# Varying a nanobody against N-acetyltransferase GCN5

The target is N-acetyltransferase GCN5 from Enterobacteriaceae. The binder, a nanobody, sits at a site made of strands, an adjoining loop and one face of a helix.

Target sequence: MAKRASDPTQFAVCLKETDTLIGHLFADNSNEPDNNTWSVGWHFNQRFEHQGYASESVAALFDYLFKVKGARRLYAWVEDYNYSSQKLCERLLMRREGCFKEFVSFENEEGKARYDDTYIYALLHKEWTK

Starting binder: DVQLVESGGGLVQPGGSLRLSCAASGFTIRDYDTGWFRQAPGKEREFIGAIVGDSPFKYYEVSEKGRFTISRDNSKNTLYLQMNSLRPEDTAVYYCAAIRDGIFSTDPDYWGQGTLVTVSS

Predicted complex (target, then binder):
């Protein structure tokens, strides 16, 4: 399903005083079994990691999805090597529900394949206490 | 009475720039989440971006980031939208809004009356 401009599901997150881009937030329910399940994601500039900015802005997205969009379940795909996103999921009280073994593949500069696992984290509206 | 009044719209050539203003009265703009929306003829109103009152953040819809900048002057109780590199597709009525229930909402508490921006040769 194409993203509608009047109902945004992708956001740039900027610092208010400097307009400095610190990251992006993503949410999409267009390919889900029901309209109340949302896939979520984020990307933050590593320069701003470890300052609480990611946690605050992702929590705002979750609050919006649960309270305004009526979401019942949120879930995120997180690669096994992405430790900062794993810790962020845990701080947001998301549960690791699965591990998809060798789910993604990459090539190194020698053309050799590397395969990595992908975790799925999830959170239900009834578990969100904010 | 709460009132938001936009100004600064007009006719501009493609590639040009405009700065829109939104003067607030009846409330202190710093205490609200405030943002900009636009509505092209025959289309739904679209979110452009917003400044969150007490948070260090402002947010932009991704397609508009880089060309548009939102700022606020609390001493003048005024919100601004700087638009650069304008294209014909940017032709719309531009609205400012005060937002109660989060910066991503398309249903804000108060709307301005709008200012028309036309981008044409």

All structures and outcomes here are computed rather than measured, with each effect judged from a predicted interface. Each round mutates the parent, meaning the best design so far. Mutations are always in the binder, where CDR2 and CDR3 are two of the binding loops. Numbering is sequential along each chain and follows no antibody scheme.

## Round 1: Val52→Ser

Q: Would the Val52→Ser variant be predicted to bind less well than the parent?

A: No, it is predicted to bind far better, and becomes the parent. In CDR2, Val52 only grazes target Lys16, whereas Ser52 makes a backbone hydrogen bond with it. Binder Phe104 also gains contact with target Ala60. A small polar residue probably fits more easily beside this target loop.

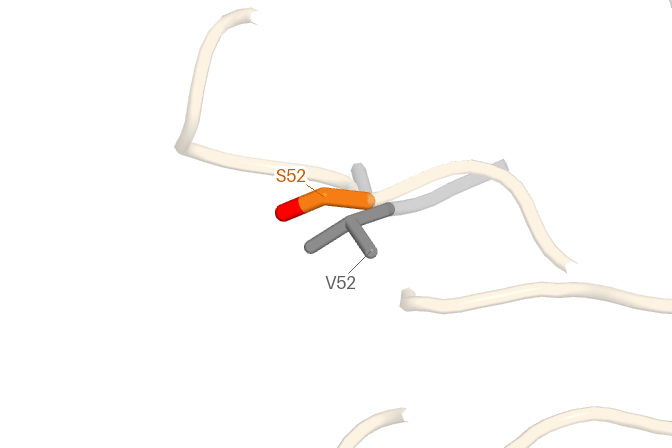
Val52→Ser, with the old side chain gray and the new one orange; target residues, blue in close-ups, are too distant to appear here. Here and below, any dashes link polar atoms that lie close in one sampled model; the text counts only contacts that most of the models share.

## Round 2: Asp54→Gln + Tyr59→Glu

Q: Will the modelled grip on the target loosen after Asp54→Gln + Tyr59→Glu?

A: Yes, predicted binding is far weaker. In the parent's CDR2, Asp54 brushes target Lys16, while Tyr59 rests against target Val13, Leu25 and Ser57. The variant cannot be placed reliably. A charge on that largely nonpolar patch may be costly, but neither mutation is tested alone.

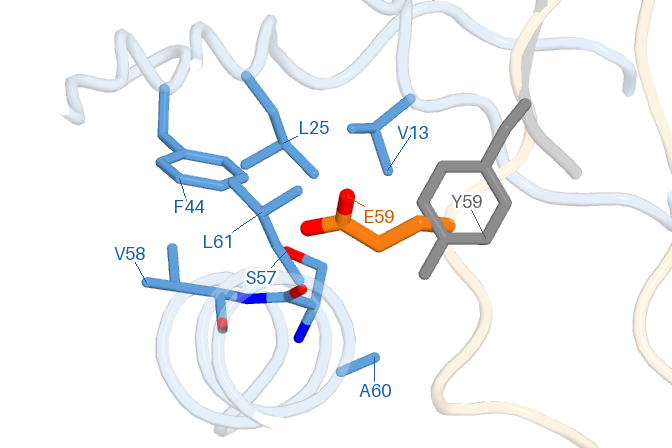
Tyr59→Glu, laid onto the parent's pose, near target Val13, Leu25 and Ser57.

## Round 3: Phe104→Ile

Q: I'm tempted to drop Phe104→Ile from the panel. Would that mean missing a better predicted binder?

A: No, drop it; predicted binding declines. In CDR3, Phe104 meets target Phe11, Ala60, Leu61 and Tyr64, with a backbone hydrogen bond to the last. Isoleucine keeps only the packing against Phe11 and Tyr64, suggesting that it underfills this hydrophobic patch.

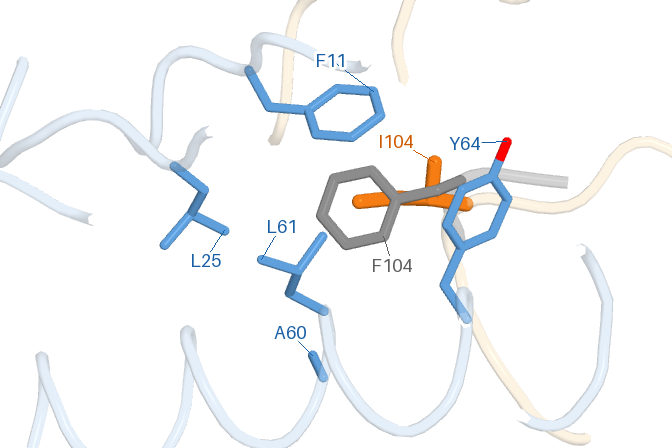
Phe104→Ile among target Phe11, Ala60, Leu61 and Tyr64.

## Round 4: Phe57→Asp + Lys58→Asn

Q: Would the Phe57→Asp + Lys58→Asn variant be expected to bind less well than the parent?

A: Yes, far less well by prediction. In CDR2, Phe57 covers a patch including target Val13, Ile22 and Tyr53, and Lys58 forms a salt bridge with target Asp19. No dependable arrangement emerges for the variant. Losing the ring, losing the positive charge or adding an acid near target Glu56 could each contribute.

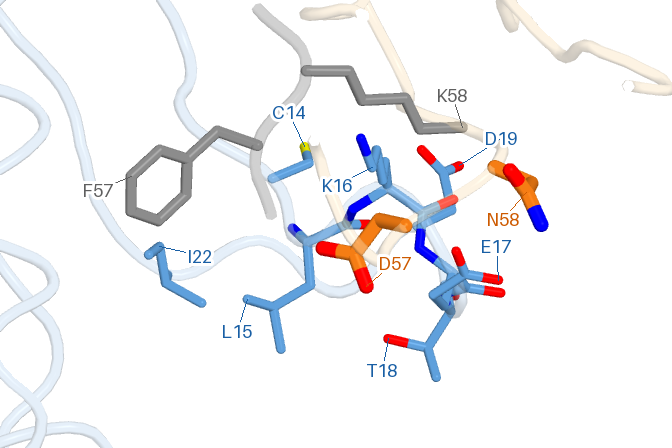
Phe57→Asp + Lys58→Asn, laid onto the parent's pose, near target Cys14, Lys16, Asp19 and Ile22.

## Round 5: Tyr59→Arg

Q: Will the target be held less tightly in the prediction after Tyr59→Arg?

A: Yes, computed binding is much weaker. Tyrosine lies against target Val13, Leu25 and Ser57, and with arginine the binder's placement becomes uncertain. This surface probably offers little compensation for burying a charge.

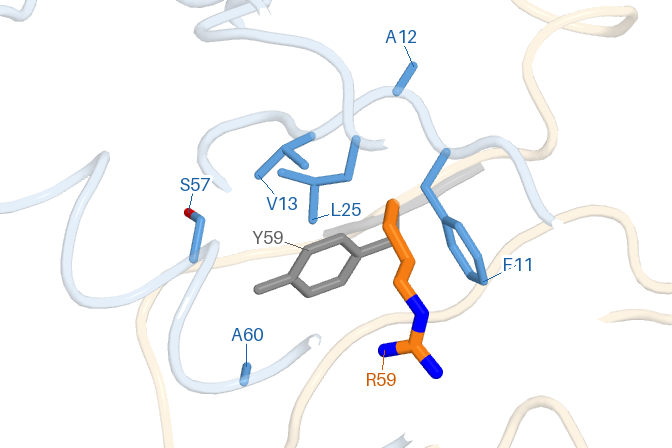
Tyr59→Arg near target Val13, Leu25 and Ser57.

## Round 6: Lys58→Tyr

Q: Suppose I drop Lys58→Tyr. Would I miss a better predicted binder?

A: No, modelled binding declines. Tyrosine preserves the backbone pairing with target Cys14 but replaces the salt bridge to target Asp19 with a hydrogen bond. Amid other shifts, binder Gly53 loses its hydrogen bond to target Lys16, and binder Ser55 gains one to target Glu56. The charge pair seems worth more than the new contacts.

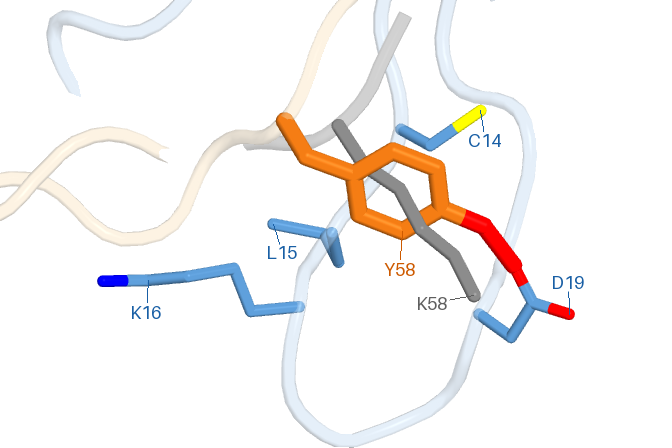
Lys58→Tyr beside target Cys14, Leu15, Lys16 and Asp19.

## Round 7: Ser52→Phe + Phe104→Glu

Q: Would the Ser52→Phe + Phe104→Glu variant be predicted to bind less well than the parent?

A: Yes, it is expected to bind less well. Phe52 touches target Ala60, but binder positions 52 and 53 lose their hydrogen bonds to target Lys16. Glu104 holds none of phenylalanine's hydrophobic contacts. Both loops are disturbed, so either mutation could be responsible.

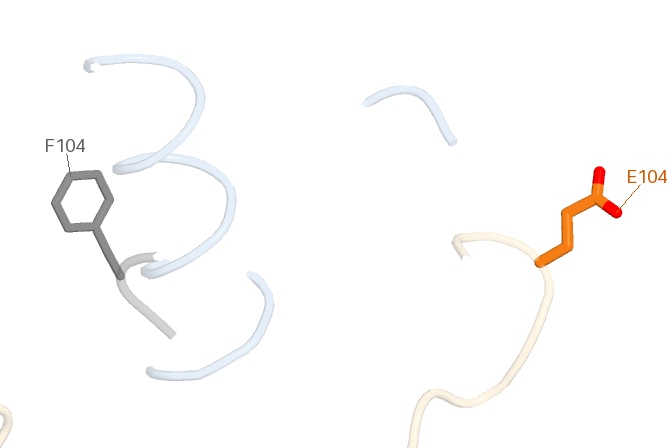
Phe104→Glu, with the parent laid onto the new pose and no target residue near enough to draw.

## Round 8: Gly102→Ile

Q: Will the modelled binding be less tight after Gly102→Ile?

A: No, it is predicted to be tighter, and this variant becomes the parent. Gly102 in CDR3 makes no lasting contact, while isoleucine reaches Tyr64, Lys67 and Val68 on the target helix. Its branched hydrocarbon probably covers nonpolar surface that glycine leaves exposed.

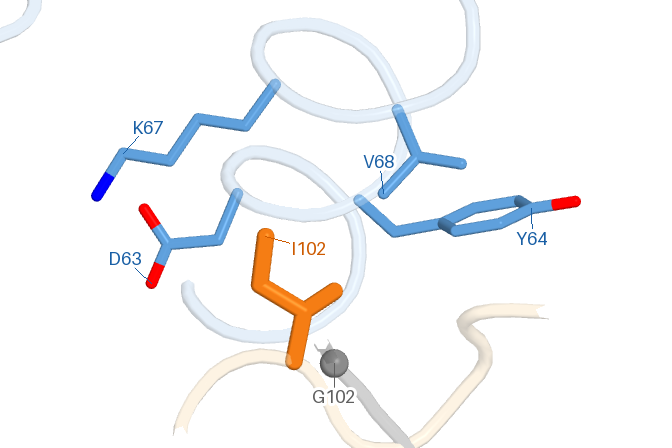
Gly102→Ile beside target Asp63, Tyr64, Lys67 and Val68.

## Round 9: Phe104→Ser

Q: I'm tempted to leave out Phe104→Ser. Would a better predicted binder be lost?

A: No, computed binding falls. Phenylalanine contacts target Phe11, Ala60 and Tyr64, whereas serine finds no steady partner. Binder Ile99 and Arg100 pick up target Lys67, but binder Ile102 leaves target Tyr64, and contacts with target Asp19 thin out. The ring may help seat the whole binder.

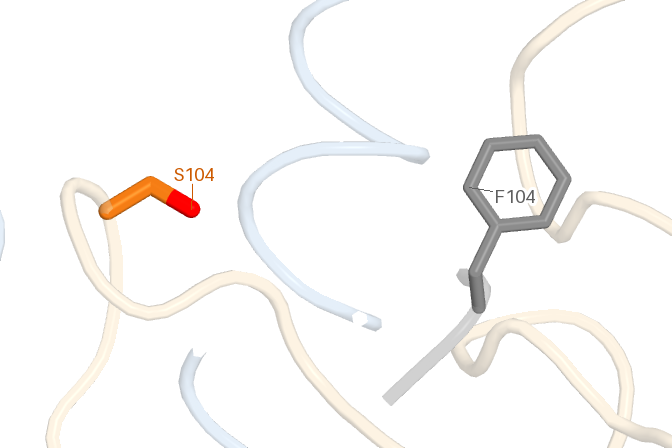
Phe104→Ser, with the parent laid onto the new pose and no target residue within drawing range.

## Round 10: Lys58→Trp + Tyr59→Trp

Q: Would the Lys58→Trp + Tyr59→Trp variant be expected to bind less well than the parent?

A: Yes, predicted binding is far poorer. The parent uses these positions to pair with target Cys14 and Asp19 and to touch target Val13 and Ser57. The variant yields no trustworthy complex. Tryptophan cannot supply the salt bridge, and adjacent bulky rings may crowd the target strand.

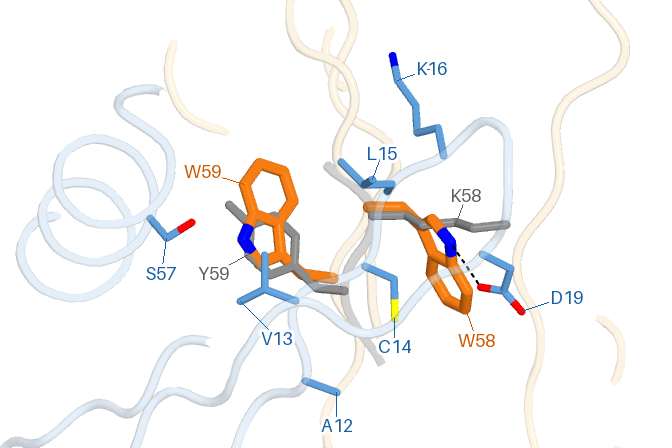
Lys58→Trp + Tyr59→Trp near target Val13, Cys14, Asp19 and Ser57.

## Round 11: Phe57→Tyr

Q: Will the predicted hold on the target weaken after Phe57→Tyr?

A: Yes, modelled binding is less tight. Tyrosine adds a hydrogen bond to target Glu56 but gives up target Val13 and Ser57. Binder Pro56 also loses target Tyr53. Accommodating the hydroxyl may draw the ring away from its packing partners.

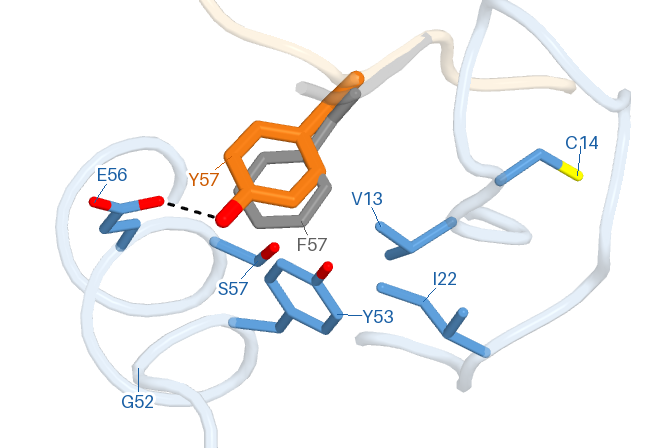
Phe57→Tyr among target Val13, Ile22, Tyr53, Glu56 and Ser57.

## Round 12: Phe57→Met + Lys58→Phe

Q: If I drop Phe57→Met + Lys58→Phe, do I miss a better predicted binder?

A: No, expected binding declines steeply. Met57 keeps the helix contacts but loses target Val13, Leu15 and Ile22. Phe58 retains backbone pairing with target Cys14 but has no salt bridge to target Asp19, which also loses its hydrogen bond from binder Tyr60. The cost cannot be divided between the mutations.

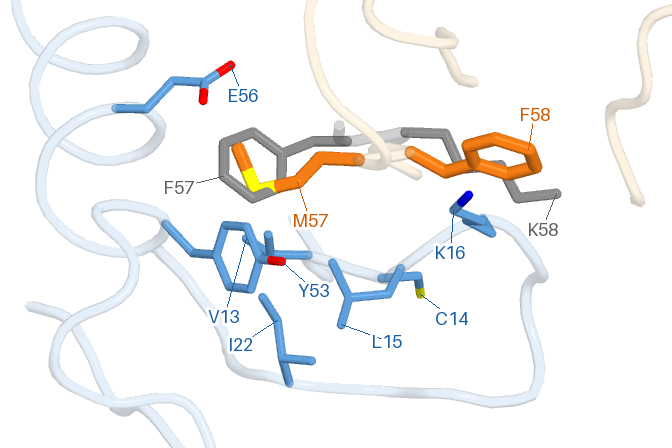
Phe57→Met + Lys58→Phe near target Val13, Cys14, Lys16 and Tyr53.

## Round 13: Tyr59→Leu + Phe104→Ile

Q: Would the Tyr59→Leu + Phe104→Ile variant be predicted to bind less well than the parent?

A: Yes, far less well as modelled. Leu59 keeps target Val13 but loses target Ser57, while Ile104 keeps target Phe11 and Tyr64 but loses target Ala60. Both replacements are hydrophobic, so size and shape appear to matter too.

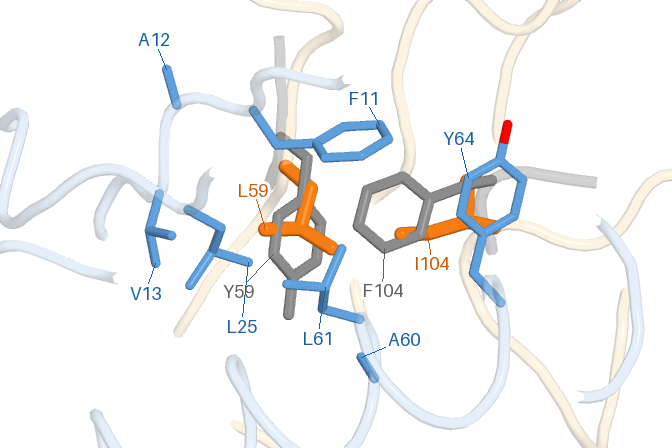
Tyr59→Leu + Phe104→Ile among target Phe11, Val13, Ala60 and Tyr64.

## Round 14: Phe104→Ile

Q: Will modelled binding be less tight after Phe104→Ile alone, now that the parent carries Ile102?

A: Yes, it is predicted to be less tight. Isoleucine again touches target Phe11 and Tyr64 without reaching target Ala60. The decline is smaller than in round 13, implying that Tyr59→Leu adds its own cost there.

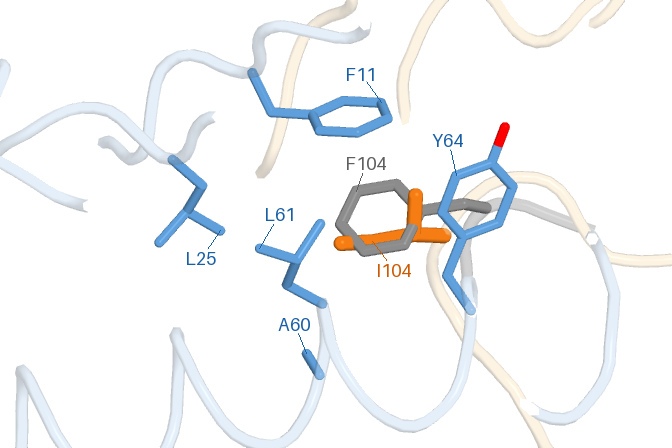
Phe104→Ile beside target Phe11, Leu25, Ala60 and Tyr64.

## Round 15: Ser52→Arg + Phe104→Ile

Q: I'm tempted to set aside Ser52→Arg + Phe104→Ile. Would I overlook a better predicted binder?

A: No, computed binding drops sharply. The parent's Ser52 bonds to target Lys16 and its Phe104 occupies the hydrophobic patch, but the variant has no convincing placement. Since Ile104 alone costs less, Arg52 probably adds harm, perhaps through bulk or repulsion from target Lys16.

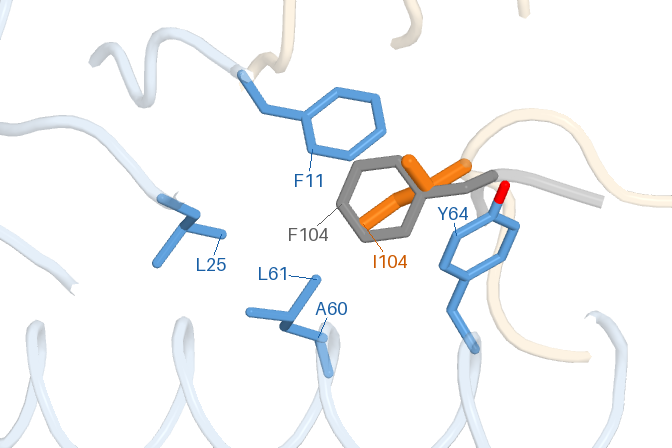
Phe104→Ile near target Phe11, Ala60, Leu61 and Tyr64.

## Round 16: Tyr59→Phe + Ser105→Phe

Q: Would the Tyr59→Phe + Ser105→Phe variant be expected to bind less well than the parent?

A: Yes, predicted binding is much worse. Phe59 keeps target Val13 but loses target Ser57. In CDR3, Ser105 skims target Tyr64 and Val68, whereas Phe105 makes no stable contact, and binder Ile102 loses target Tyr64 and Lys67. The missing tyrosine hydroxyl, a displaced CDR3 or both may be responsible.

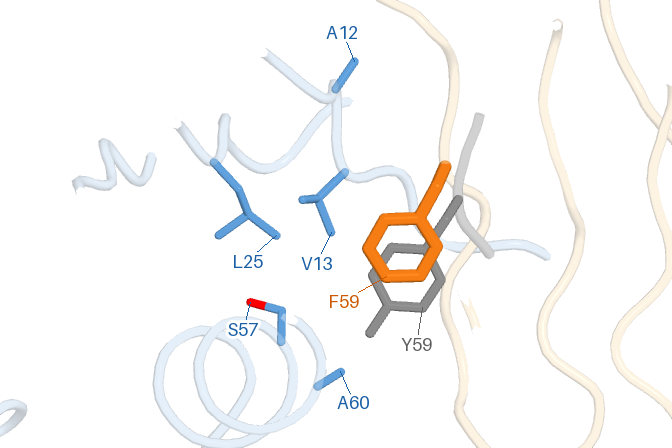
Tyr59→Phe near target Val13, Leu25 and Ser57.

## Round 17: Asp54→Lys + Phe57→Leu

Q: Will the target be held less tightly in the prediction after Asp54→Lys + Phe57→Leu?

A: No, modelled binding is tighter, and both mutations carry forward. Lys54, like aspartate, only brushes target Lys16. Leu57 retains target Val13, Tyr53 and Glu56 but loses target Leu15, Ile22 and Ser57. Meanwhile, binder Ser55 gains a hydrogen bond to target Glu56, and binder Lys58 and Phe104 reach target Leu15 and Leu25, respectively. The interface may settle better, but the contacts do not clearly explain the gain, and neither mutation is isolated.

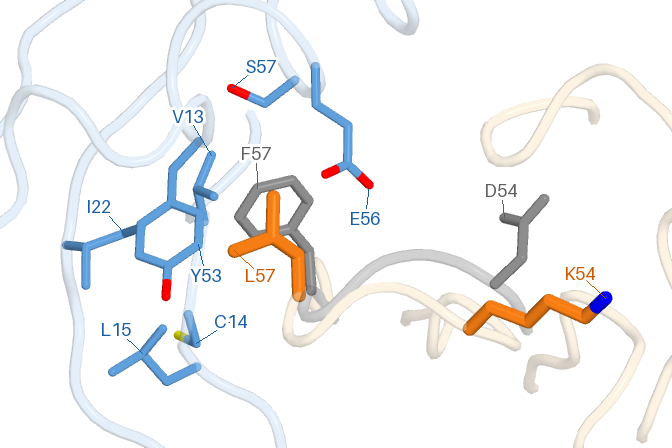
Asp54→Lys + Phe57→Leu with target Val13, Ile22, Tyr53 and Glu56.

## Val52→Ser + Asp54→Lys + Phe57→Leu + Gly102→Ile

The round 17 variant ranks best overall and is predicted to bind far better than the starting design.

Final binder: DVQLVESGGGLVQPGGSLRLSCAASGFTIRDYDTGWFRQAPGKEREFIGAISGKSPLKYYEVSEKGRFTISRDNSKNTLYLQMNSLRPEDTAVYYCAAIRDIIFSTDPDYWGQGTLVTVSS

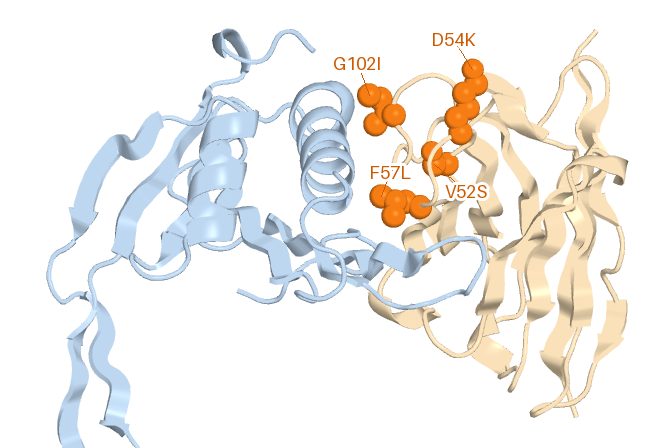
The final complex, with the target pale blue, the binder pale orange and side chains that differ from the start as orange spheres.

## What this target wants

The predictions favor a binder whose CDR2 and adjoining framework pair backbone to backbone with target Gln10, Ala12, Cys14 and Lys16. Around this pairing, they favor a small polar serine at binder position 52, lysine at 58 opposite target Asp19, and tyrosine at 59 against target Val13 and Ser57. Binder position 57 suits phenylalanine or leucine, although leucine is tested only alongside Lys54.

In CDR3, the predictions favor hydrophobic cover: isoleucine at 102 on the target helix, and phenylalanine at 104 against target Phe11, Ala60 and Tyr64.

They disfavor a smaller or polar side chain at binder position 104, a charge at 59, loss of the positive charge at 58 and an added hydroxyl at 57. Bulky residues at 52 and 105 also look unfavorable, though that evidence comes only from paired mutations.